Antibody Fv substitutions against a bacterial GYD domain-containing protein

The target is a bacterial GYD domain-containing protein: MFWREHSILPTIFEPIYFVEGRYYNVKYISLVKYTAKGAENVKDSPNRLDAFKGLCEFMGAKVGGFYLTMGRCDMLVILDAPNPETVAKIILATSSRGAVSTETLQAFSKEEYRKIVSELP

The starting Fv, with VH and VL each numbered sequentially: VH: QVQLVQSGAEVKKPGASVKVSCKASGYTFTDYGANWVRQAPRQGLEWMGMILYYYGITRYAQKFKDRVTMTRDTSTSTVYMELSSLRSEDTAVYYCARTQDLDDHLAIAYWGQGTLVTVSS VL: DIVMTQTPLSLSVTPGQPASISCRSSESLDNPYYGRSLYWYLHKPGQPPQLLIYLASNRFSGVPDRFSGSGSGTDFTLKISRVEAEDVGVYYCMQSILGTSTFGGGTKVEIK

Computed backbone of the complex, before any changes:
């Protein structure tokens, strides 16, 4: 259950809260749409992304990727976060500003995917 | 080009409150946050707390948590720190400070000129 | 709150000689996303503090290369390879690992 030596290298294959106070990283993918308000002021979108990156850091999470998209959503954001409660706080704080709405998925890396499949009965 | 201009020196009596303002100019002020740091005479630097400029979310040092309130006004690009129930040991120079851009949102890089608050009977 | 302990409390240094300042934290400052959440500041009388080093080892813009930072976990060091008159002041380490910050007690550097 315990992945510790004297380093803090993250372990993404363990339960998401902690072992010896270390946070396990889980990936999340947020599909982001502009609201009408956000689209009216779309030139502010890069500044809103910068503020969003700061919010994530403040909450103990990281923006691992960002893509402007075409189609069903306007942006795709990859988040690394220690637990789903952290992501919920980030999403609610972001949504309360009224510029975007989001749909967020918990995600697994290729390495995590392989481990999950290898442990199927 | 980043400028943080603080309100002027204040003299207060014990038990009063003080509200120090800090006006930011020259850049995108929604990016990250403002920190408040003080130094009492012959003492070290003491971090009081921070506020995320865009979101209005705060974190306070435990020592000040019950007496400090940090707010911002996005329309005037101004942050405020209010310290209540003042004591003589609250006599200090109070600095507002902004984090550096983009790559480390917790590095305090740009400092205001400081505001002397004197608490005396 | 994380406790930051600096040593020594003061240094008196002959110009041109090296100086070394130690900072120890009560908890690890290693951040899996951002690196080591440890910062060094210089505070000269009559001026606001100046950022010298961020994330343990990166020099801030305009900081001379005679300043270097190192360390990880709970033990960090600031080195000045050749102390100059303009380097006089009080040096502080600061941590920000959990979204709150704590300064060390400071190290006063003087010229002999």
């Amino acid at each position: 259950m315990f992945w510790r030596e004297h380093s803090i290298l993250p372990t993404i294959f363990e339960p998401i809260y902690f072992v010896e106070g270390r946070y396990y990283n889980v990936k999340y993918i947020s599909l982001v749409k502009y609201t009408a308000k956000g689209a009216e002021n779309v030139k502010d979108s890069p500044n809103r992304l910068d503020a969003f990156k700061g919010l994530c850091e403040f909450m103990g999470a990281k923006v691992g990727g960002f893509y402007l998209t075409m189609g069903r959503c306007d942006m795709l954001v990859i988040l690394d976060a220690p637990n789903p409660e952290t992501v919920a706080k980030i999403i609610l704080a972001t949504s309360s500003r009224g510029a975007v709405s989001t749909e967020t998925l918990q995600a697994f890396s290729k390495e995590e995917y392989r481990k999950i499949v290898s442990e199927l009965p | 080009q980043v400028q943080l201009v603080q309100s002027g020196a204040e003299v207060k009596k014990p038990g009063a409150s003080v509200k120090v303002s800090c006006k930011a100019s020259g850049y995108t002020f929604t990016d990250y946050g403002a920190n408040w740091v003080r130094q009492a005479p012959r003492q070290g630097l003491e971090w009081m707390g921070m506020i995320l400029y865009y979101y209005g979310i705060t974190r306070y040092a435990q020592k000040f948590k019950d007496r400090v309130t940090m707010t911002r006004d996005t329309s005037t690009s101004t942050v405020y720190m209010e310290l209540s129930s003042l004591r003589s040991e609250d006599t200090a120079v109070y600095y507002c400070a902004r984090t550096q851009d983009l790559d480390d949102h917790l590095a305090i890089a740009y400092w205001g000129q400081g505001t002397l608050v004197t608490v005396s009977s | 709150d994380i406790v930051m302990t600096q040593t020594p409390l003061s240094l008196s240094v002959t110009p041109g000689q090296p100086a070394s300042i130690s900072c120890r934290s009560s908890e690890s400052l290693d951040n899996p996303y951002y690196g080591r959440s440890l910062y060094w500041y210089l505070h000269k009388p009559g001026q606001p503090p100046q950022l010298l080093i961020y994330l343990a080892s990166n020099r801030f813009s305009g900081v001379p290369d005679r300043f270097s930072g190192s360390g990880s976990g709970t033990d960090f060091t600031l080195k000045i390879s050749r102390v100059e008159a303009e380097d006089v002041g009080v040096y502080y380490c600061m941590q920000s690992i959990l979204g709150t910050s704590t300064f060390g007690g400071g190290t006063k550097v003087e010229i002999k």

Every structure and binding outcome here comes from prediction, not measurement.

Round 1. The substitution is VL Y33R, and the predicted hold on the target is neither tighter nor looser. Arginine keeps the tyrosine's backbone hydrogen bond to target K62 and its packing against K62 and D80, trading N25 for G60, A61 and P82. The shared contacts may explain the tie. The starting design remains the baseline.

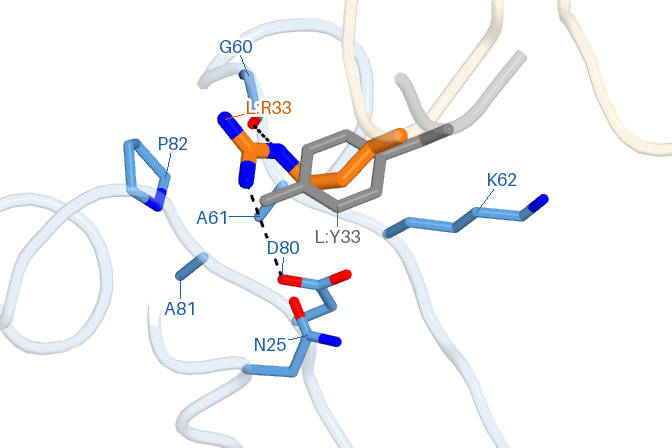
VL Y33R near target N25, K62 and D80, with the old side chain gray, the new one orange and target residues blue. Throughout, dashed lines are the polar contacts of just the one model drawn; the discussion ignores those that don't recur across predictions.

Round 2. With VH H105S and VL S37K, the Fv is predicted to associate more readily than the baseline. Serine gives up the histidine's packing on target K53 and G54 but still hydrogen-bonds to E57. VL 37, previously without a steady contact, now forms a salt bridge to E57, and VH D104 no longer sits near that like charge. Better charge pairing is a plausible cause, though neither substitution is isolated. Both carry forward.

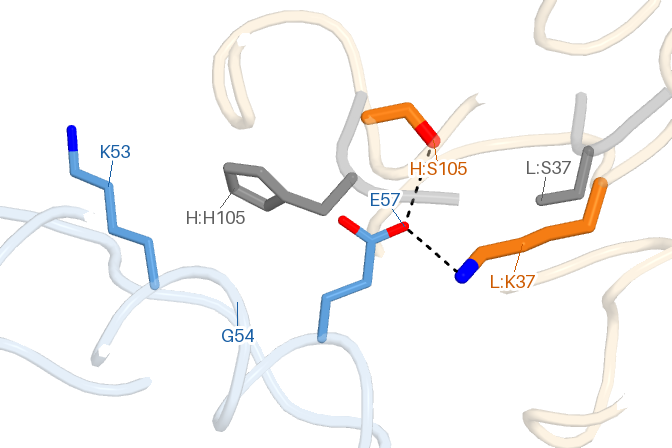
VH H105S and VL S37K with target K53, G54 and E57.

Round 3. VL P32W with VL Y34Q: predicted binding deteriorates. Tryptophan lies against target Y23, as proline does. Glutamine keeps the hydrogen bond to the target A61 backbone but rests on G60 instead of E57 and K62, while VH L106 loses its backbone bond to E57. Removing the tyrosine ring may be the cost. The pair is dropped.

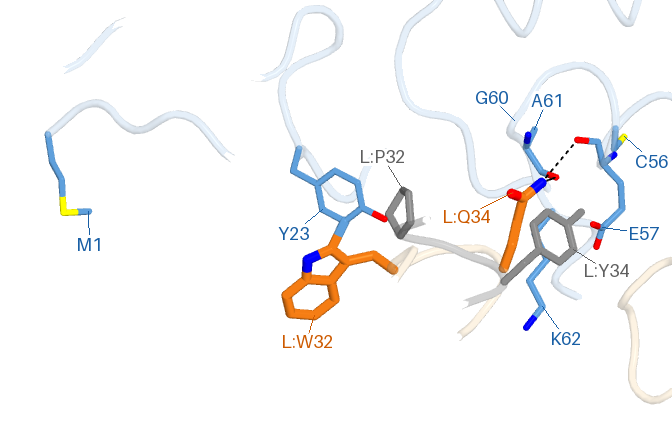
VL P32W and Y34Q with target Y23, E57, G60, A61 and K62.

Round 4. The substitution is VL P32I, and the modelled hold is about the same. Isoleucine loses the proline's contact with target Y23 and finds no steady replacement, suggesting that this contact contributes little. Proline stays.

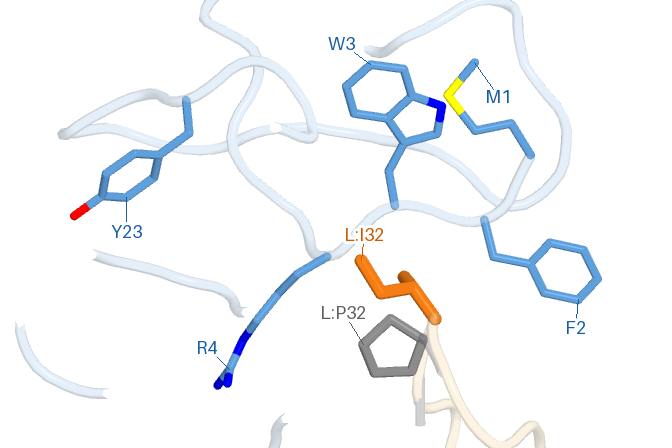
VL P32I with target Y23 and M1 through R4.

Round 5. The VH L102R variant is expected to associate as readily as the baseline. Leucine lies against target K53 and G54, whereas arginine has no lasting partner. At target E57, VH S105 loses its hydrogen bond and VL K37 gains packing, perhaps in compensation. The baseline stands.

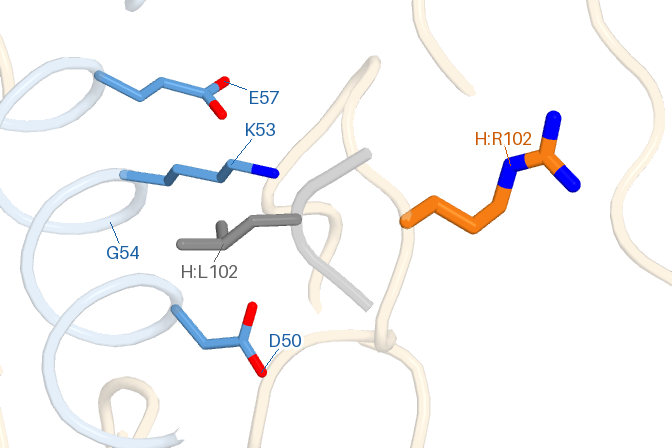
VH L102R with target D50, K53, G54 and E57.

Round 6. VL Y34W: computed binding worsens against the baseline. Like tyrosine, tryptophan sits against target E57 and K62 and hydrogen-bonds to the A61 backbone, so the contacts do not explain the loss. Tyrosine is retained.

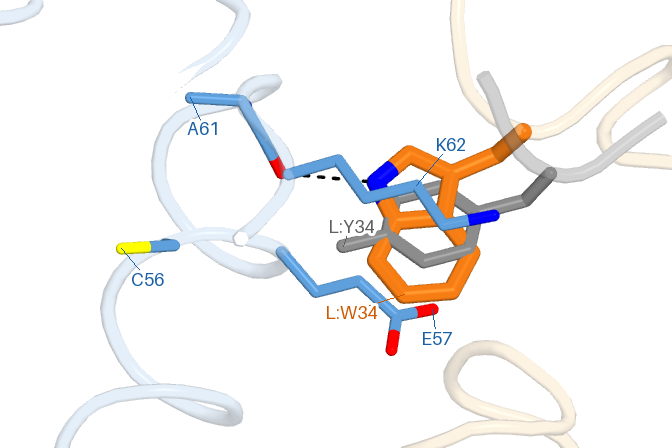
VL Y34W with target C56, E57, A61 and K62.

Round 7. The substitutions are VH L52I and VH Y55R, and the predicted hold is far looser. In the baseline, leucine covers target L55 and F58, and tyrosine meets A51, F52, L55, A93 and R97. The variant cannot be placed reliably, so its contacts are unknown. A positive charge may suit this largely nonpolar patch beside R97 poorly, but isoleucine's different branching could also matter. Neither is kept.

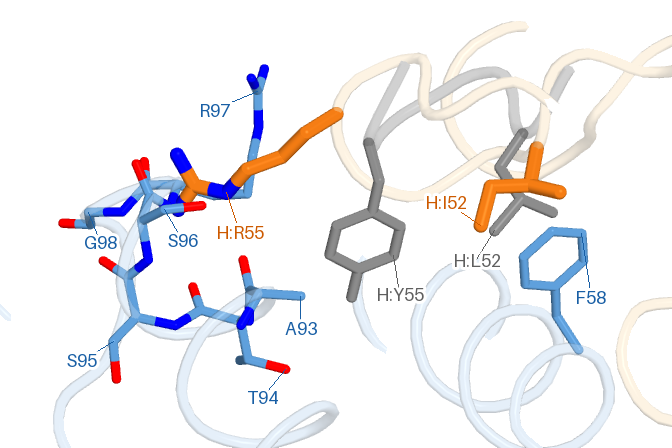
VH L52I and Y55R laid onto the baseline pose, with target F58, A93 and R97.

Round 8. With VH Y55D alone, the Fv is predicted to associate far less readily, and again no dependable pose emerges. Aspartate could in principle pair with target R97, but it is probably too short and polar to replace a ring spanning A51, F52, L55 and A93. The baseline keeps tyrosine.

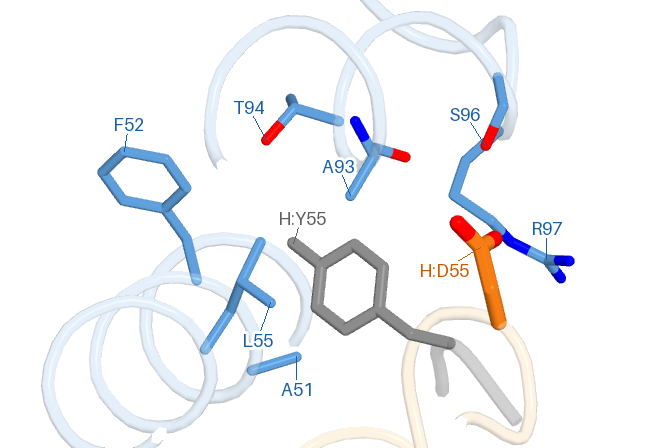
VH Y55D laid onto the baseline pose, with target A51, F52, L55, A93 and R97.

Round 9. VH D31S: predicted binding improves greatly. Aspartate has no steady contact in the baseline, and in the starting design it lies near the similarly charged target D50. Serine nestles against D50 and hydrogen-bonds to both it and N47, so a small neutral donor probably suits this acidic spot better. Meanwhile, VH D101 and D104 replace VH D103 as salt-bridge partners of target K53. This variant becomes the baseline.

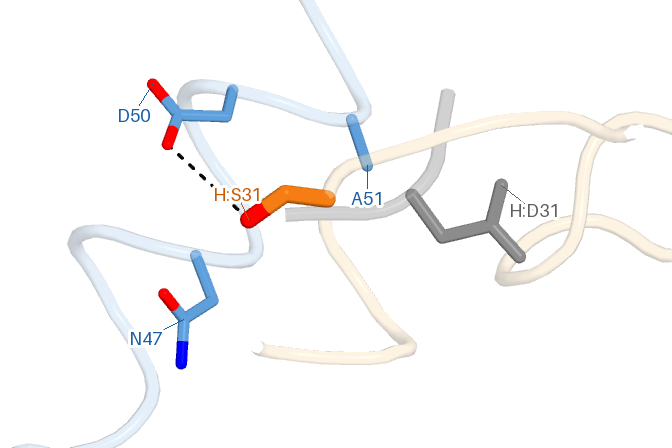
VH D31S with target N47, D50 and A51.

Round 10. The substitutions are VH Y54M and VH T58N, and the computed hold is much looser. Methionine retains the packing on target R48 and A51 and the backbone bond to R97, but not the ring's packing against R97. Either residue at VH 58 only grazes target F58. The pose shifts, and VH Y55 loses target F52. The missing ring is the likelier cause, though it is not tested alone. Both are discarded.

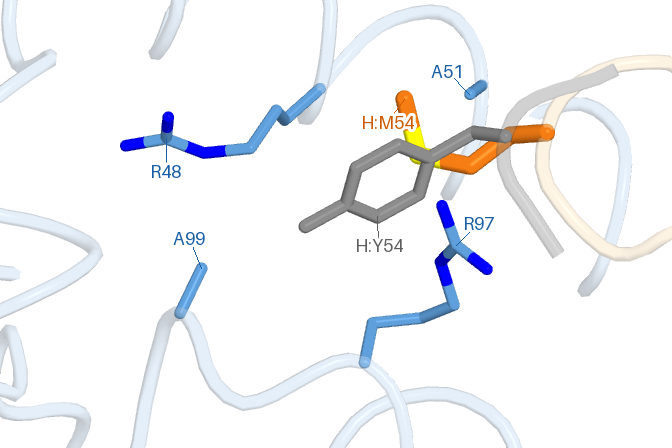
VH Y54M with target R48, A51, R97 and A99.

Round 11. The variant with VL P32D and VL Y33V is expected to associate far less readily. Aspartate merely brushes target Y23 and N25, where proline has no steady contact. Valine touches target N25 and K62 but lacks the tyrosine's reach to G60, A61, D80 and A81 and its backbone bond to K62. That smaller footprint may outweigh a new contact between VH L106 and target G54. The baseline stands.

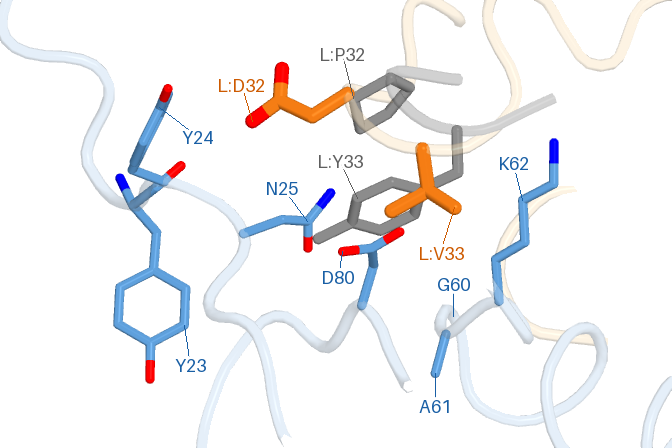
VL P32D and Y33V with target Y23, N25, K62 and D80.

Round 12. VH S31Y with VL Y34D: modelled binding deteriorates sharply. The new tyrosine exchanges serine's hydrogen bonds to target N47 and D50 for one to D44, and leans on N47, R48 and A51. Aspartate gains a salt bridge to target K62 but loses E57 and A61. The pose moves, separating VH Y55 from target F52 and breaking the VL Y33 backbone bond to K62. Either substitution could be responsible, and neither is kept.

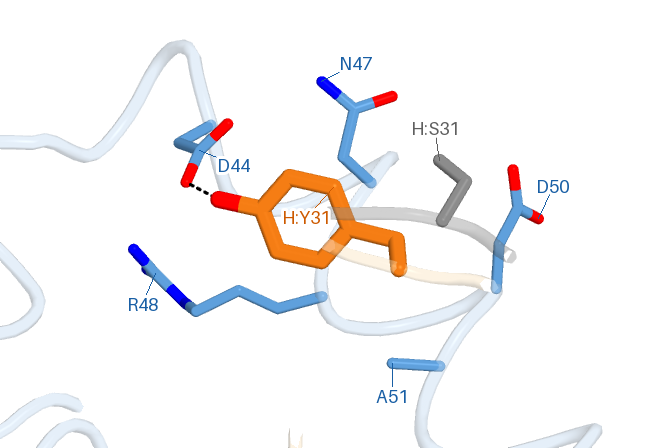
VH S31Y with target D44, N47, R48, D50 and A51.

Round 13. The substitutions are VH T28S and VL L98Q, and the predicted hold is essentially unchanged. Serine hydrogen-bonds to target N47 where threonine packs against it, and VH T30 picks up target R48. VL 98 has no stable contact in either form. The exchange appears even, and the baseline stays.

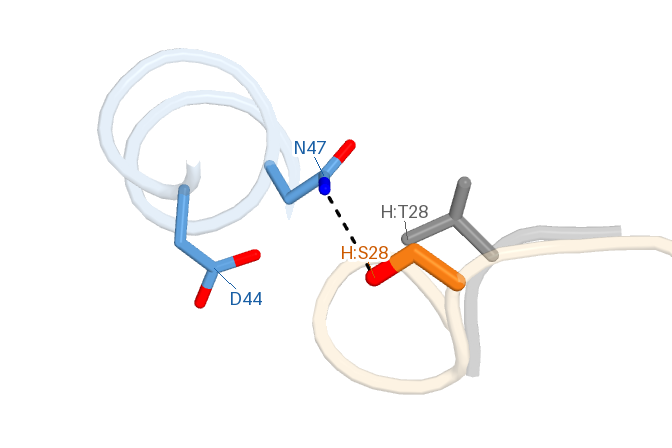
VH T28S with target D44 and N47.

Round 14. With VH I57L and VH D101I, the Fv is predicted to associate more readily. Leucine keeps the contact with target F58, while VH I101 packs against K53 in place of a salt bridge. The pose shifts, and VH L106 gains target G54. Since VH D104 still pairs with K53, nonpolar packing may be worth more than a second acid, although the substitutions' effects cannot be separated. Both enter the baseline.

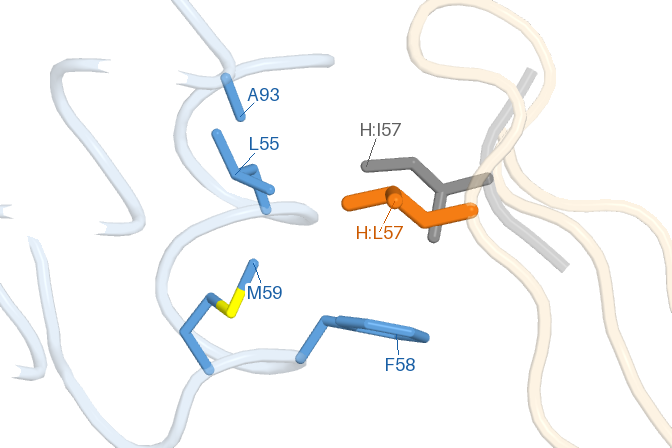
VH I57L with target L55, F58, M59 and A93.

Round 15. VH T28S with VL T100P: computed binding holds steady. VH T28 now has no regular partner, and serine only skims target D44 and N47. VL 100 makes no steady contact either way. VH S31 loses its hydrogen bonds to target N47 but gains packing on D50, and VH T30 bonds to target D44. These changes may cancel, and neither substitution is adopted.

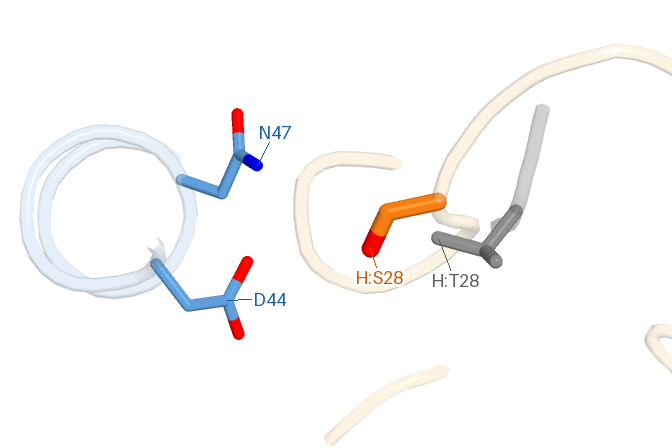
VH T28S beside target D44 and N47.

Round 16. The substitutions are VH T28S and VL D30Y, and the expected hold is neither tighter nor looser. Serine again adds only glancing contact with target D44 and N47, and neither residue at VL 30 engages the target steadily. VL Y33 loses target P82 at no evident cost. The baseline is unchanged.

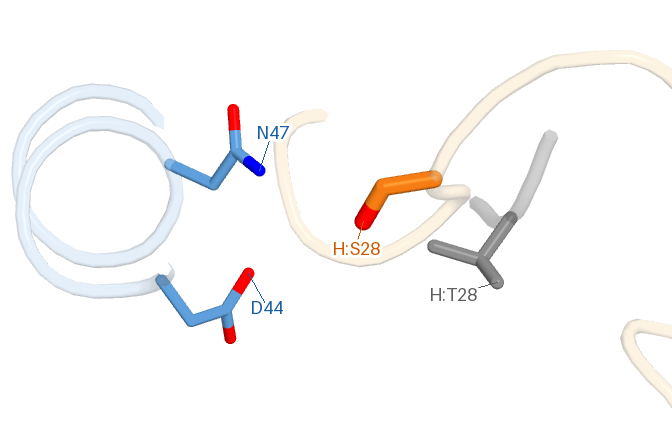
VH T28S shown with target D44 and N47.

The best design is the round 14 variant, carrying VH D31S, I57L, D101I and H105S with VL S37K. Its interface is modelled with confidence, and it is predicted to bind far better than the start.

Its sequence: VH: QVQLVQSGAEVKKPGASVKVSCKASGYTFTSYGANWVRQAPRQGLEWMGMILYYYGLTRYAQKFKDRVTMTRDTSTSTVYMELSSLRSEDTAVYYCARTQILDDSLAIAYWGQGTLVTVSS VL: DIVMTQTPLSLSVTPGQPASISCRSSESLDNPYYGRKLYWYLHKPGQPPQLLIYLASNRFSGVPDRFSGSGSGTDFTLKISRVEAEDVGVYYCMQSILGTSTFGGGTKVEIK

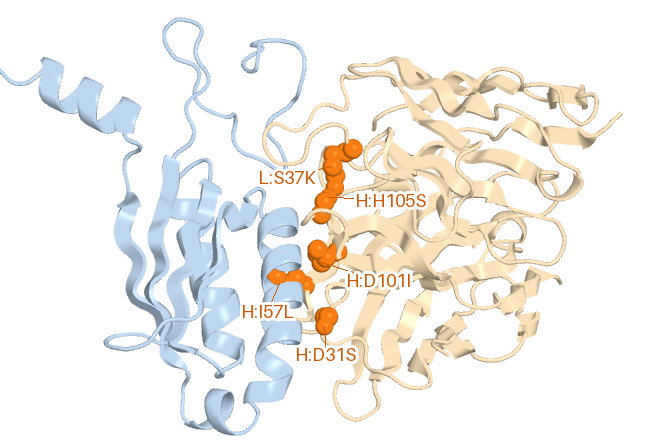
The final complex, with the target pale blue, the Fv pale orange and side chains that differ from the start as orange spheres.

The predictions favor aromatic and nonpolar side chains along the target helix that bears A51, L55 and F58. VH Y54 and Y55 bridge that helix and target R97, while VH L52, L57 and R59 surround target F58. The evidence is most direct for VH Y55, where both variants with a charged replacement lose a reliable pose.

Around target A61 and K62, the predictions favor tyrosine at VL 34, where even tryptophan falls short, and a long side chain at VL 33, either tyrosine or arginine, with the backbone bond to K62 intact. Polar contacts complete the interface: a small neutral donor at VH 31 faces target N47 and D50, VL K37 and VH S105 meet target E57, and VH D104 pairs with target K53 alongside nonpolar VH I101.

The models argue against an acid at VH 31, charge at VH 55 and, less certainly, loss of the ring at VH 54 or a short side chain at VL 33. The substitutions tried at VH 28 and 102 and at VL 30, 98 and 100 offer no predicted gain.